Tuning a minibinder against a Ponticaulis response regulator domain

The target, a response regulatory domain-containing protein from Ponticaulis: MSHPVTATHAAQITQVLLVDDHPAFSRLVELFANKWGKGAYKVTAVASIEEAVIALTLNVFDAILLDGRLSDDRSPGENAEILAETYQGPIILFSGMSPLNFSTSPDYSRFVGSISKDDLPKDYFVDQIQSFISKHREMRSAEANK

The starting binder, 81 residues long: REDAEDLFERFVDELEGADDDEQKQIARDYYAKLKDYYARPSHSSDDDDDERRYFARMLRFVRNMLEIFDDEDFDDDRRRR

Co-folded model of the target and the binder:
């Protein structure tokens, strides 16, 4: 019944890596993720894919929120492929508007899903992140049983 | 005169230091400033399209905040009254 995992469970923080080159917006994401997550979600923000790769070597992240319009010459799919070279967790597209071709374009095949930046001030924002973490975990479990 | 990015940065600075009641007023003030800024005549250049897209996103964001805060106040008032 009761066991020491209770204290470990209470200290568990979901770690999210945000890749977005708009610093003030990144601070806003940190603020609302903490607000809606009630302290159970911590966002670490980096401004480039190169910084993200470094961050992934230094820390463990439960999810990546990847901006669809970074100031580089890469498509979202190219950026996601770079991250996937060292990261096996869920990569979530974080965009101003969900792409109409999300489910059909190979440019989005590495993403477990998409979250609209318009949802940031909504109280279900972190629930969307958790939903994609769970979805990715289920997909990985299914692959392991093959 | 502040540009759109300076205005947004100040908004975020103020929110980080604020409690829930203060955040509501900060969002109202920012929304008023955005409406005033958005009403300015646009310059006929390609940069104006990107700036207008930025403003549209920020207006939508702040309206979502205000709708949540207004719904909370309305529900509390109804329950207390």
């Amino acid at each position: 019944m009761s066991h020491p995992v209770t204290a470990t469970h209470a200290a568990q923080i979901t770690q999210v890596l945000l890749v977005d080159d708009h610093p003030a917006f990144s601070r806003l994401v940190e603020l609302f993720a903490n607000k809606w997550g009630k302290g159970a979600y911590k966002v670490t923000a980096v401004a480039s894919i190169e910084e993200a790769v470094i961050a992934l070597t230094l820390n463990v992240f439960d999810a990546i929120l990847l901006d669809g319009r970074l100031s580089d010459d890469r498509s979202p799919g190219e950026n996601a492929e770079i991250l996937a070279e060292t990261y096996q967790g869920p990569i979530i597209l974080f965009s101003g508007m969900s792409p109409l071709n999300f489910s059909t374009s190979p440019d989005y095949s590495r993403f477990v899903g998409s979250i609209s930046k318009d949802d940031l001030p909504k109280d279900y924002f972190v629930d969307q992140i958790q939903s994609f973490i769970s979805k990715h975990r289920e997909m990985r479990s299914a692959e392991a049983n093959k | 005169r502040e540009d759109a990015e300076d205005l947004f940065e100040r908004f975020v600075d103020e929110l980080e230091g604020a409690d829930d009641d203060e955040q509501k007023q900060i969002a109202r003030d920012y929304y008023a400033k955005l409406k005033d800024y958005y009403a300015r005549p646009s310059h006929s250049s390609d940069d104006d399209d990107d700036e207008r897209r930025y403003f549209a996103r920020m207006l939508r964001f702040v309206r979502n905040m205000l709708e949540i805060f207004d719904d909370e106040d309305f529900d509390d008032d109804r329950r207390r009254r």

The site is a patch of target helices and neighbouring loops. From binder helix 1, Phe8, Val12 and Leu15 cover a surface formed by the target's Ala24, Phe25, Leu28 and Leu31, while Asp13 and Glu16 pair with its Arg27. Helix 2 reaches target Lys35. Helix 3 lies along target Phe32 and the stretch from Asp118 to Lys122. All structures and outcomes here are computed, with no experimental measurement behind them.

Each mutant is built on the current lead, initially the starting binder, and compared with it. Swaps always refer to binder residues.

Should I prioritize Leu15→Glu/Glu16→Tyr? Result: No, predicted binding falls sharply. In helix 1, Leu15 rests on target Leu31 and Glu16 forms a salt bridge with target Arg27. The mutant cannot be placed confidently, so its contacts are unknown. Putting a charge beside a greasy surface and removing a charge pair are both plausible costs.

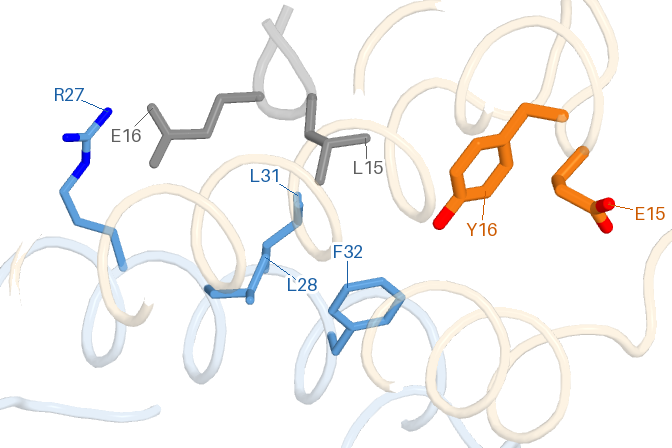
Leu15→Glu/Glu16→Tyr laid onto the earlier design's pose near Arg27, Leu28, Leu31 and Phe32, with old side chains gray, new ones orange and target residues blue. Only one of the repeated predictions is pictured each time, with dashes for its possible hydrogen bonds; some don't hold up in repeat predictions, and the text doesn't count them.

If the lead acquires Asp50→Glu/Ile68→Gln, which way does binding move? Result: Upward, by prediction, and this becomes the current lead. Both sit in helix 3, where position 50 has no stable target contact either way. Ile68 meets only target Lys122, whereas Gln68 also reaches Trp36 and Asp123, hydrogen bonding to the latter. The backbone of binder Asn64 gains a hydrogen bond to Lys122. An amide seems to suit this polar edge, though the swaps are not tested separately.

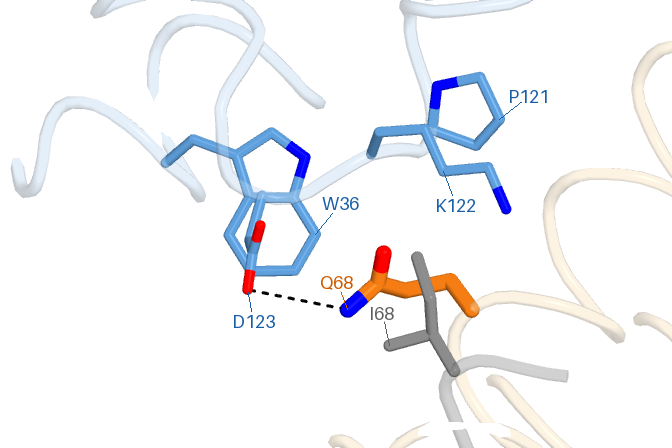
Ile68→Gln beside the target's Trp36, Pro121, Lys122 and Asp123.

How would you classify Phe61→Tyr/Glu67→Ala? Result: Affinity-reducing in the model. Phe61, in helix 3, nestles among the target's Leu28, Phe32, Leu120 and Pro121. Tyrosine leaves Phe32 and Leu120 for Phe25 and Lys117, hydrogen bonding to the Lys117 backbone. Ala67 gives up a faint touch on target Lys122, and the binder's Asn64 and Gln68 lose contacts there too. The hydroxyl may pull the ring out of its hydrophobic seat, but either swap could be responsible.

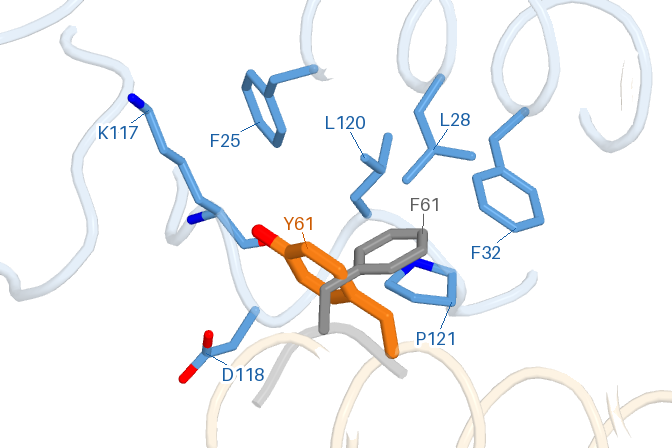
Phe61→Tyr among the target's Phe25, Leu28, Phe32, Lys117, Leu120 and Pro121.

Is Asp13→Thr/Asn64→Ser tolerated? Result: Yes, and predicted affinity even improves, making this the current lead. In helix 1, Thr13 replaces a salt bridge to target Arg27 with a hydrogen bond. In helix 3, Ser64 keeps asparagine's hydrogen bonds to the target's Asp118 backbone and Lys122, while binder Gln68 loses its bond to Asp123. Small hydroxyl side chains can serve both spots, but the contacts do not explain the gain.

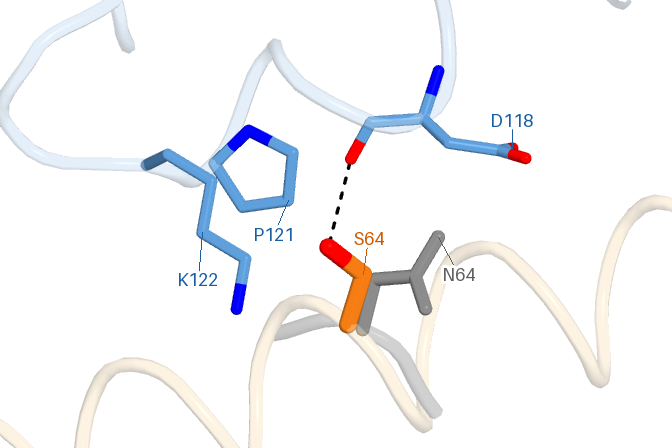
Asn64→Ser beside the target's Asp118, Pro121 and Lys122.

Before I order Thr13→Gln/Leu15→Trp, does it hurt? Result: Yes, modelled binding suffers. Gln13 drops the hydrogen bond to target Arg27. Where Leu15 now only grazes the target's Leu28 and Leu31, tryptophan presses against both and Phe32. However, binder Glu9 loses a salt bridge to Arg27, and the binder's Asp20 and Gln23 let go of target Lys35. The extra bulk may come at the expense of these polar links.

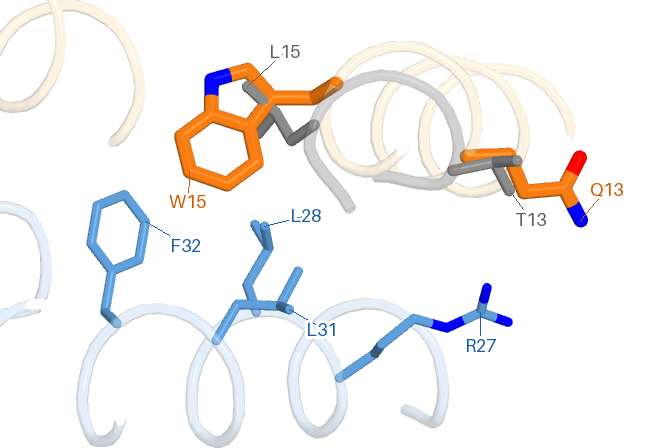
Leu15→Trp/Thr13→Gln near the target's Arg27, Leu28, Leu31 and Phe32.

Does the binder do better with Thr13→Tyr/Met65→Ile? Result: No, it is predicted to bind far worse. Tyr13 makes no lasting contact, and the links from binder positions 9 and 13 to target Arg27 vanish. In helix 3, Ile65 meets target Phe32 and Pro121 as methionine does, but Ser64 loses its bond to target Lys122. Both mutants with a larger residue 13 weaken the hold on Arg27, although each carries a second swap.

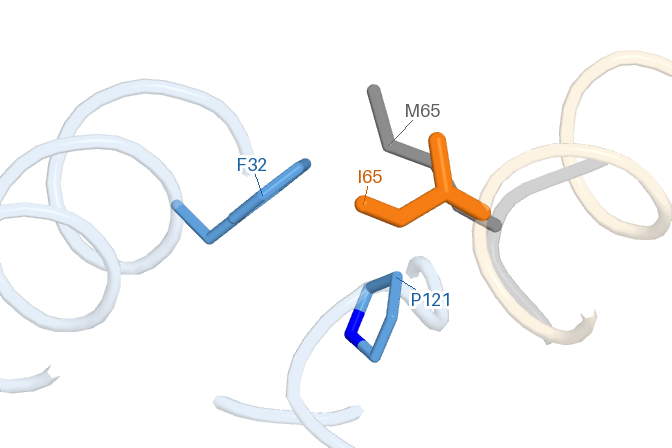
Met65→Ile against the target's Phe32 and Pro121.

Does Glu5→Asp deserve priority? Result: Not particularly; predicted binding is about unchanged. Both acids, early in helix 1, merely brush target His22, so shortening the side chain probably has little to disturb.

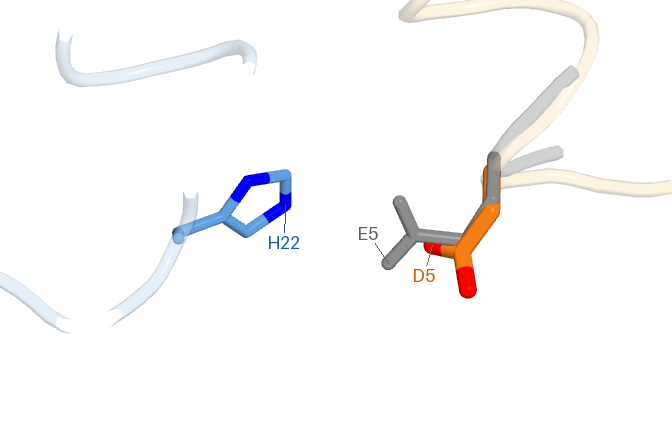
Glu5→Asp near the target's His22.

Suppose the lead takes on Val12→Trp/Arg60→Asn: where does binding go? Result: Steeply downward in the prediction. Val12 fits against the target's Ala24, Arg27 and Leu28, and tryptophan retains only Leu28. In helix 3, Asn60 cannot replace arginine's salt bridge to target Asp118. Binder Thr13 also releases Arg27, and the binder's Phe8 and Tyr54 lose target His22. Crowding at one position and lost charge at the other may both contribute.

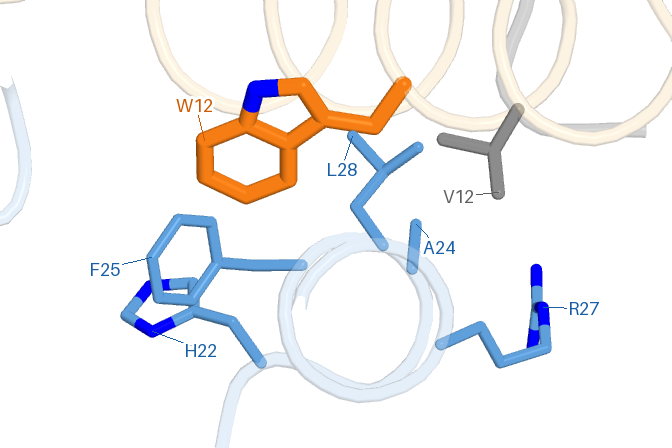
Val12→Trp near the target's His22, Ala24, Phe25, Arg27 and Leu28.

Is Gln68→Arg enhancing, reducing or neutral? Result: It is predicted to reduce affinity. Arginine keeps target Trp36 but loses Lys122 and Asp123, including glutamine's hydrogen bond to the Asp123 backbone. Binder Ser64 loses its bond to Lys122, and Tyr54 its bond to target His22. A long, positive side chain probably sits poorly beside the lysine, even with an aspartate nearby.

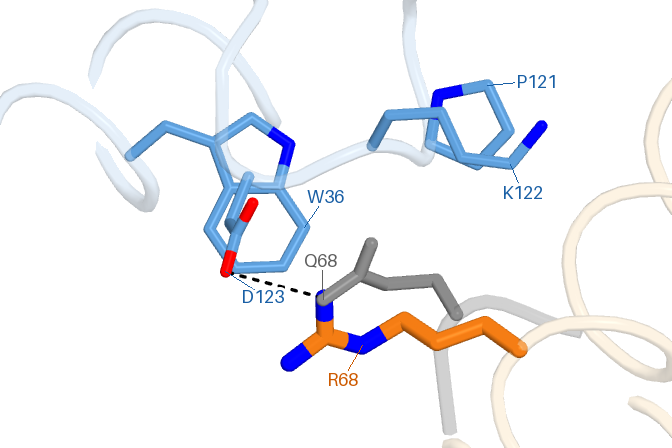
Gln68→Arg beside the target's Trp36, Pro121, Lys122 and Asp123.

Can the binder tolerate Phe8→Met? Result: Yes, with computed affinity about the same. Methionine keeps the target's Ala24 and Leu28 while giving up His22 and Phe25. Binder Tyr54 also loses His22, and the binder's Arg53 and Arg57 approach the like charges of target Arg69 and Lys117. Hydrophobic cover of Ala24 and Leu28 appears sufficient here, with or without a ring.

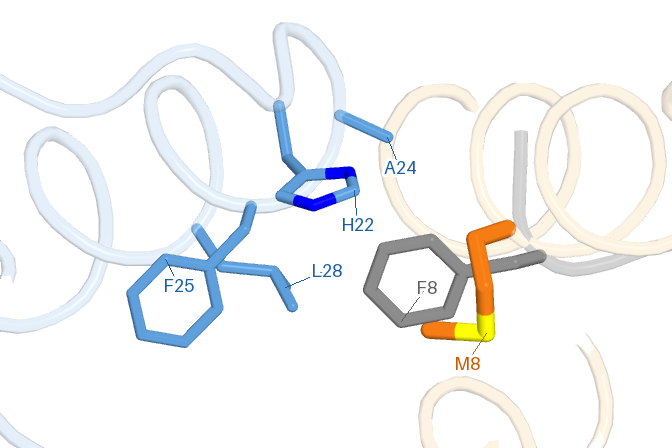
Phe8→Met against the target's His22, Ala24, Phe25 and Leu28.

Would putting Phe61→Leu on the order sheet hurt binding? Result: No, it is predicted to help, and it becomes the current lead. Leucine stays on the target's Leu120 and Pro121 but no longer reaches Leu28 or Phe32. Lost contacts do not explain an improvement; perhaps the smaller hydrophobe lets helix 3 settle more comfortably.

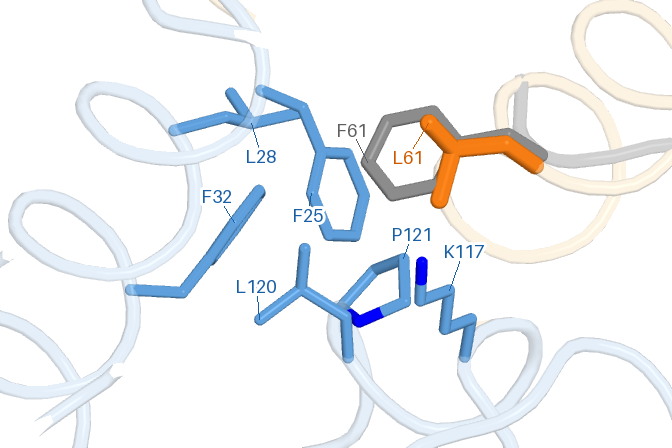
Phe61→Leu among the target's Leu28, Phe32, Leu120 and Pro121.

Is binding better with Glu16→Phe? Result: No, it is expected to be worse. Phenylalanine lies against the target's Arg27 and Leu31 as glutamate does, but cannot form the salt bridge, and binder Glu9 loses its own bridge to Arg27. Added packing by the binder's Arg60 and Leu61 does not compensate, suggesting that the charge at position 16 matters.

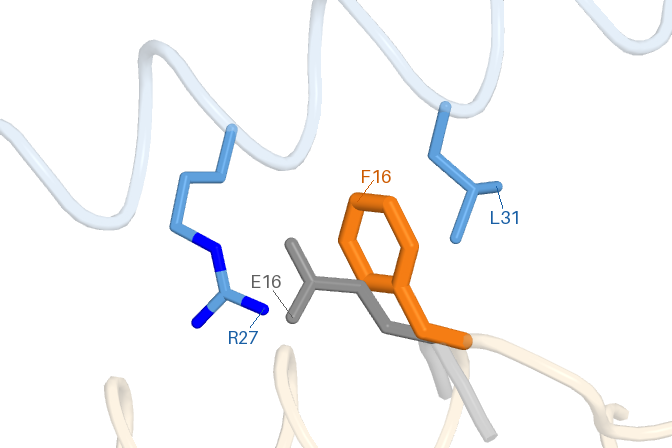
Glu16→Phe beside the target's Arg27 and Leu31.

Should Lys24→Thr/Asp49→Glu move up my list? Result: No particular reason; modelled binding stays about level. These positions, in helices 2 and 3, have no persistent target contact before or after. The binder's Glu16 and Leu61 lose some packing, at no evident cost.

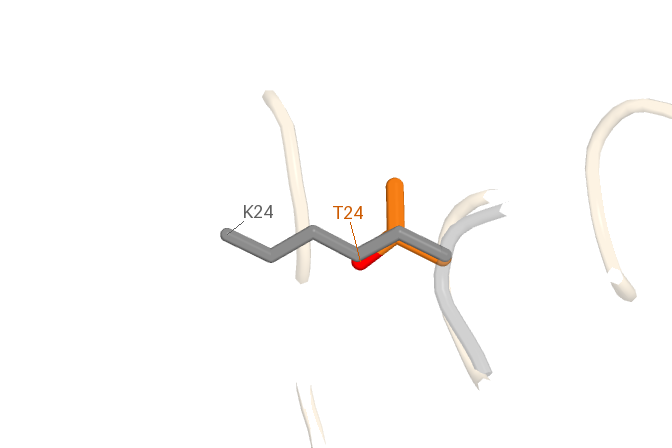
Lys24→Thr, with no target residue close enough to be drawn.

Which direction would Glu16→Lys/Asp20→Gly take binding? Result: Far downward, according to the model. Lys16 retains target Leu31 but loses Arg27, whose charge it now shares. Gly20, in helix 2, abandons the salt bridge to target Lys35. Each swap removes an acid from a basic partner, so the blame cannot be divided.

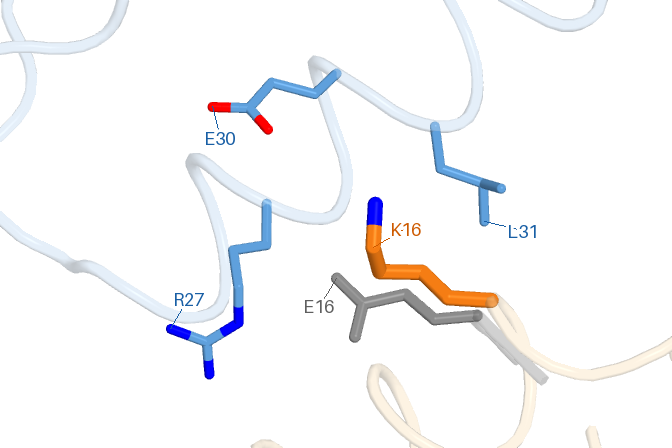
Glu16→Lys near the target's Arg27, Glu30 and Leu31.

How should Gln25→Arg be classified? Result: Neutral for predicted affinity. Neither side chain at this helix 2 position engages the target consistently, which probably explains why the added charge makes little difference.

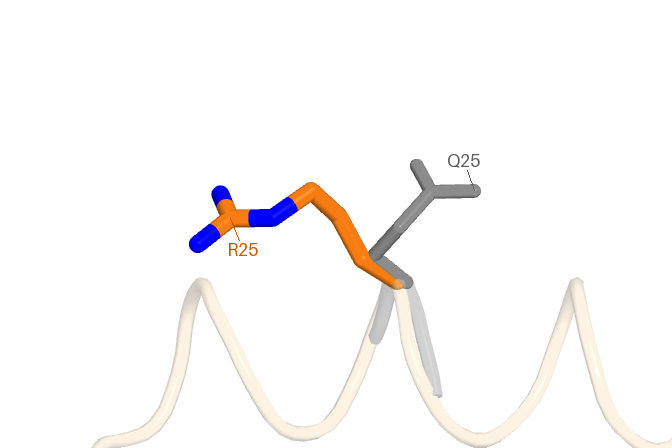
Gln25→Arg, with no target residue near enough to appear.

Is Arg60→Met/Gln68→Trp tolerated? Result: No, much of the predicted affinity is lost. Met60 only skims target Asp118, with no salt bridge. Trp68 meets the target's Trp36 and Asp123 but loses Lys122 and the backbone hydrogen bond. The binder's Ser64 and Glu67 also release Lys122, and Leu61 leaves target Leu120, although Leu15 gains packing on target Leu31. Together, the hydrophobic replacements seem to unfasten helix 3.

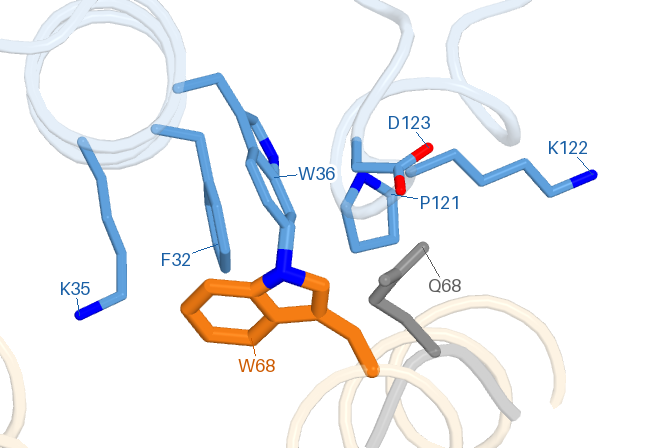
Gln68→Trp near the target's Phe32, Lys35, Trp36, Lys122 and Asp123.

If I order Lys24→Thr/Arg53→Tyr, will binding suffer? Result: No, the prediction is essentially neutral. Position 24 again stays clear of the target, while Tyr53 in helix 3 adds just a glancing touch on target Arg69. Binder Arg60 packs more against target Asp118, and Arg57 nears the similarly charged target Lys117. Both swapped positions appear peripheral.

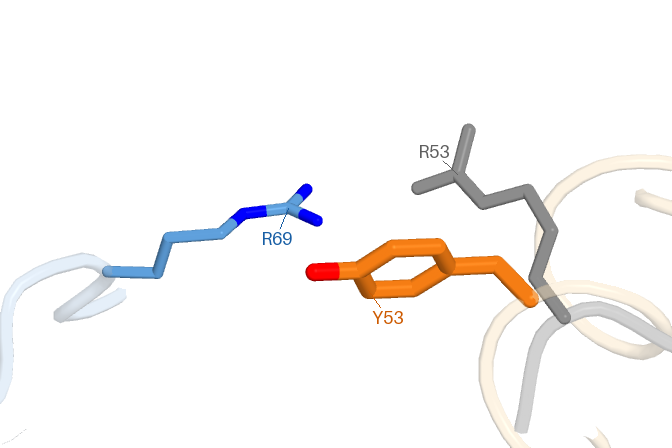
Arg53→Tyr near the target's Arg69.

The best design carries Asp13→Thr/Asp50→Glu/Phe61→Leu/Asn64→Ser/Ile68→Gln. It is predicted to bind far better than the start, with a confidently modelled interface.

Its sequence: REDAEDLFERFVTELEGADDDEQKQIARDYYAKLKDYYARPSHSSDDDDEERRYFARMLRLVRSMLEQFDDEDFDDDRRRR

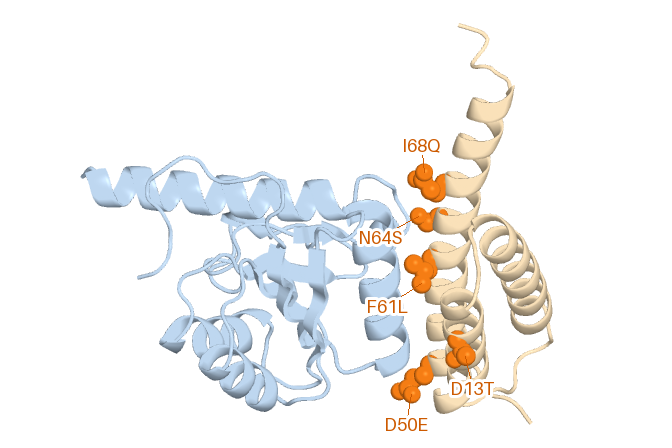
The final complex, with the target pale blue, the binder pale orange and side chains that differ from the start as orange spheres.

What does this target want? The predictions favor a hydrophobic center of modest bulk: Phe or Met at binder position 8 and Val12 over the target's Ala24 and Leu28, Leu61 on its Leu120 and Pro121, and Met65 on its Phe32 and Pro121.

Around that center, they favor matched polar partners. The binder's Glu9, Thr13 and Glu16 hold target Arg27, while Asp20 pairs with target Lys35, Arg60 with target Asp118 and Glu67 with target Lys122. Small, polar Ser64 and the neutral amide of Gln68 secure the target's Asp118 to Asp123 stretch.

The clearest things to avoid, from single swaps, are Phe in place of the acid at 16 and Arg at 68. Paired swaps also caution against large aromatics at 12, 13, 15 and 68, Tyr at 61, and removing the charges at 20 or 60. The swaps tried at binder positions 5, 24, 25, 49 and 53 barely alter predicted binding.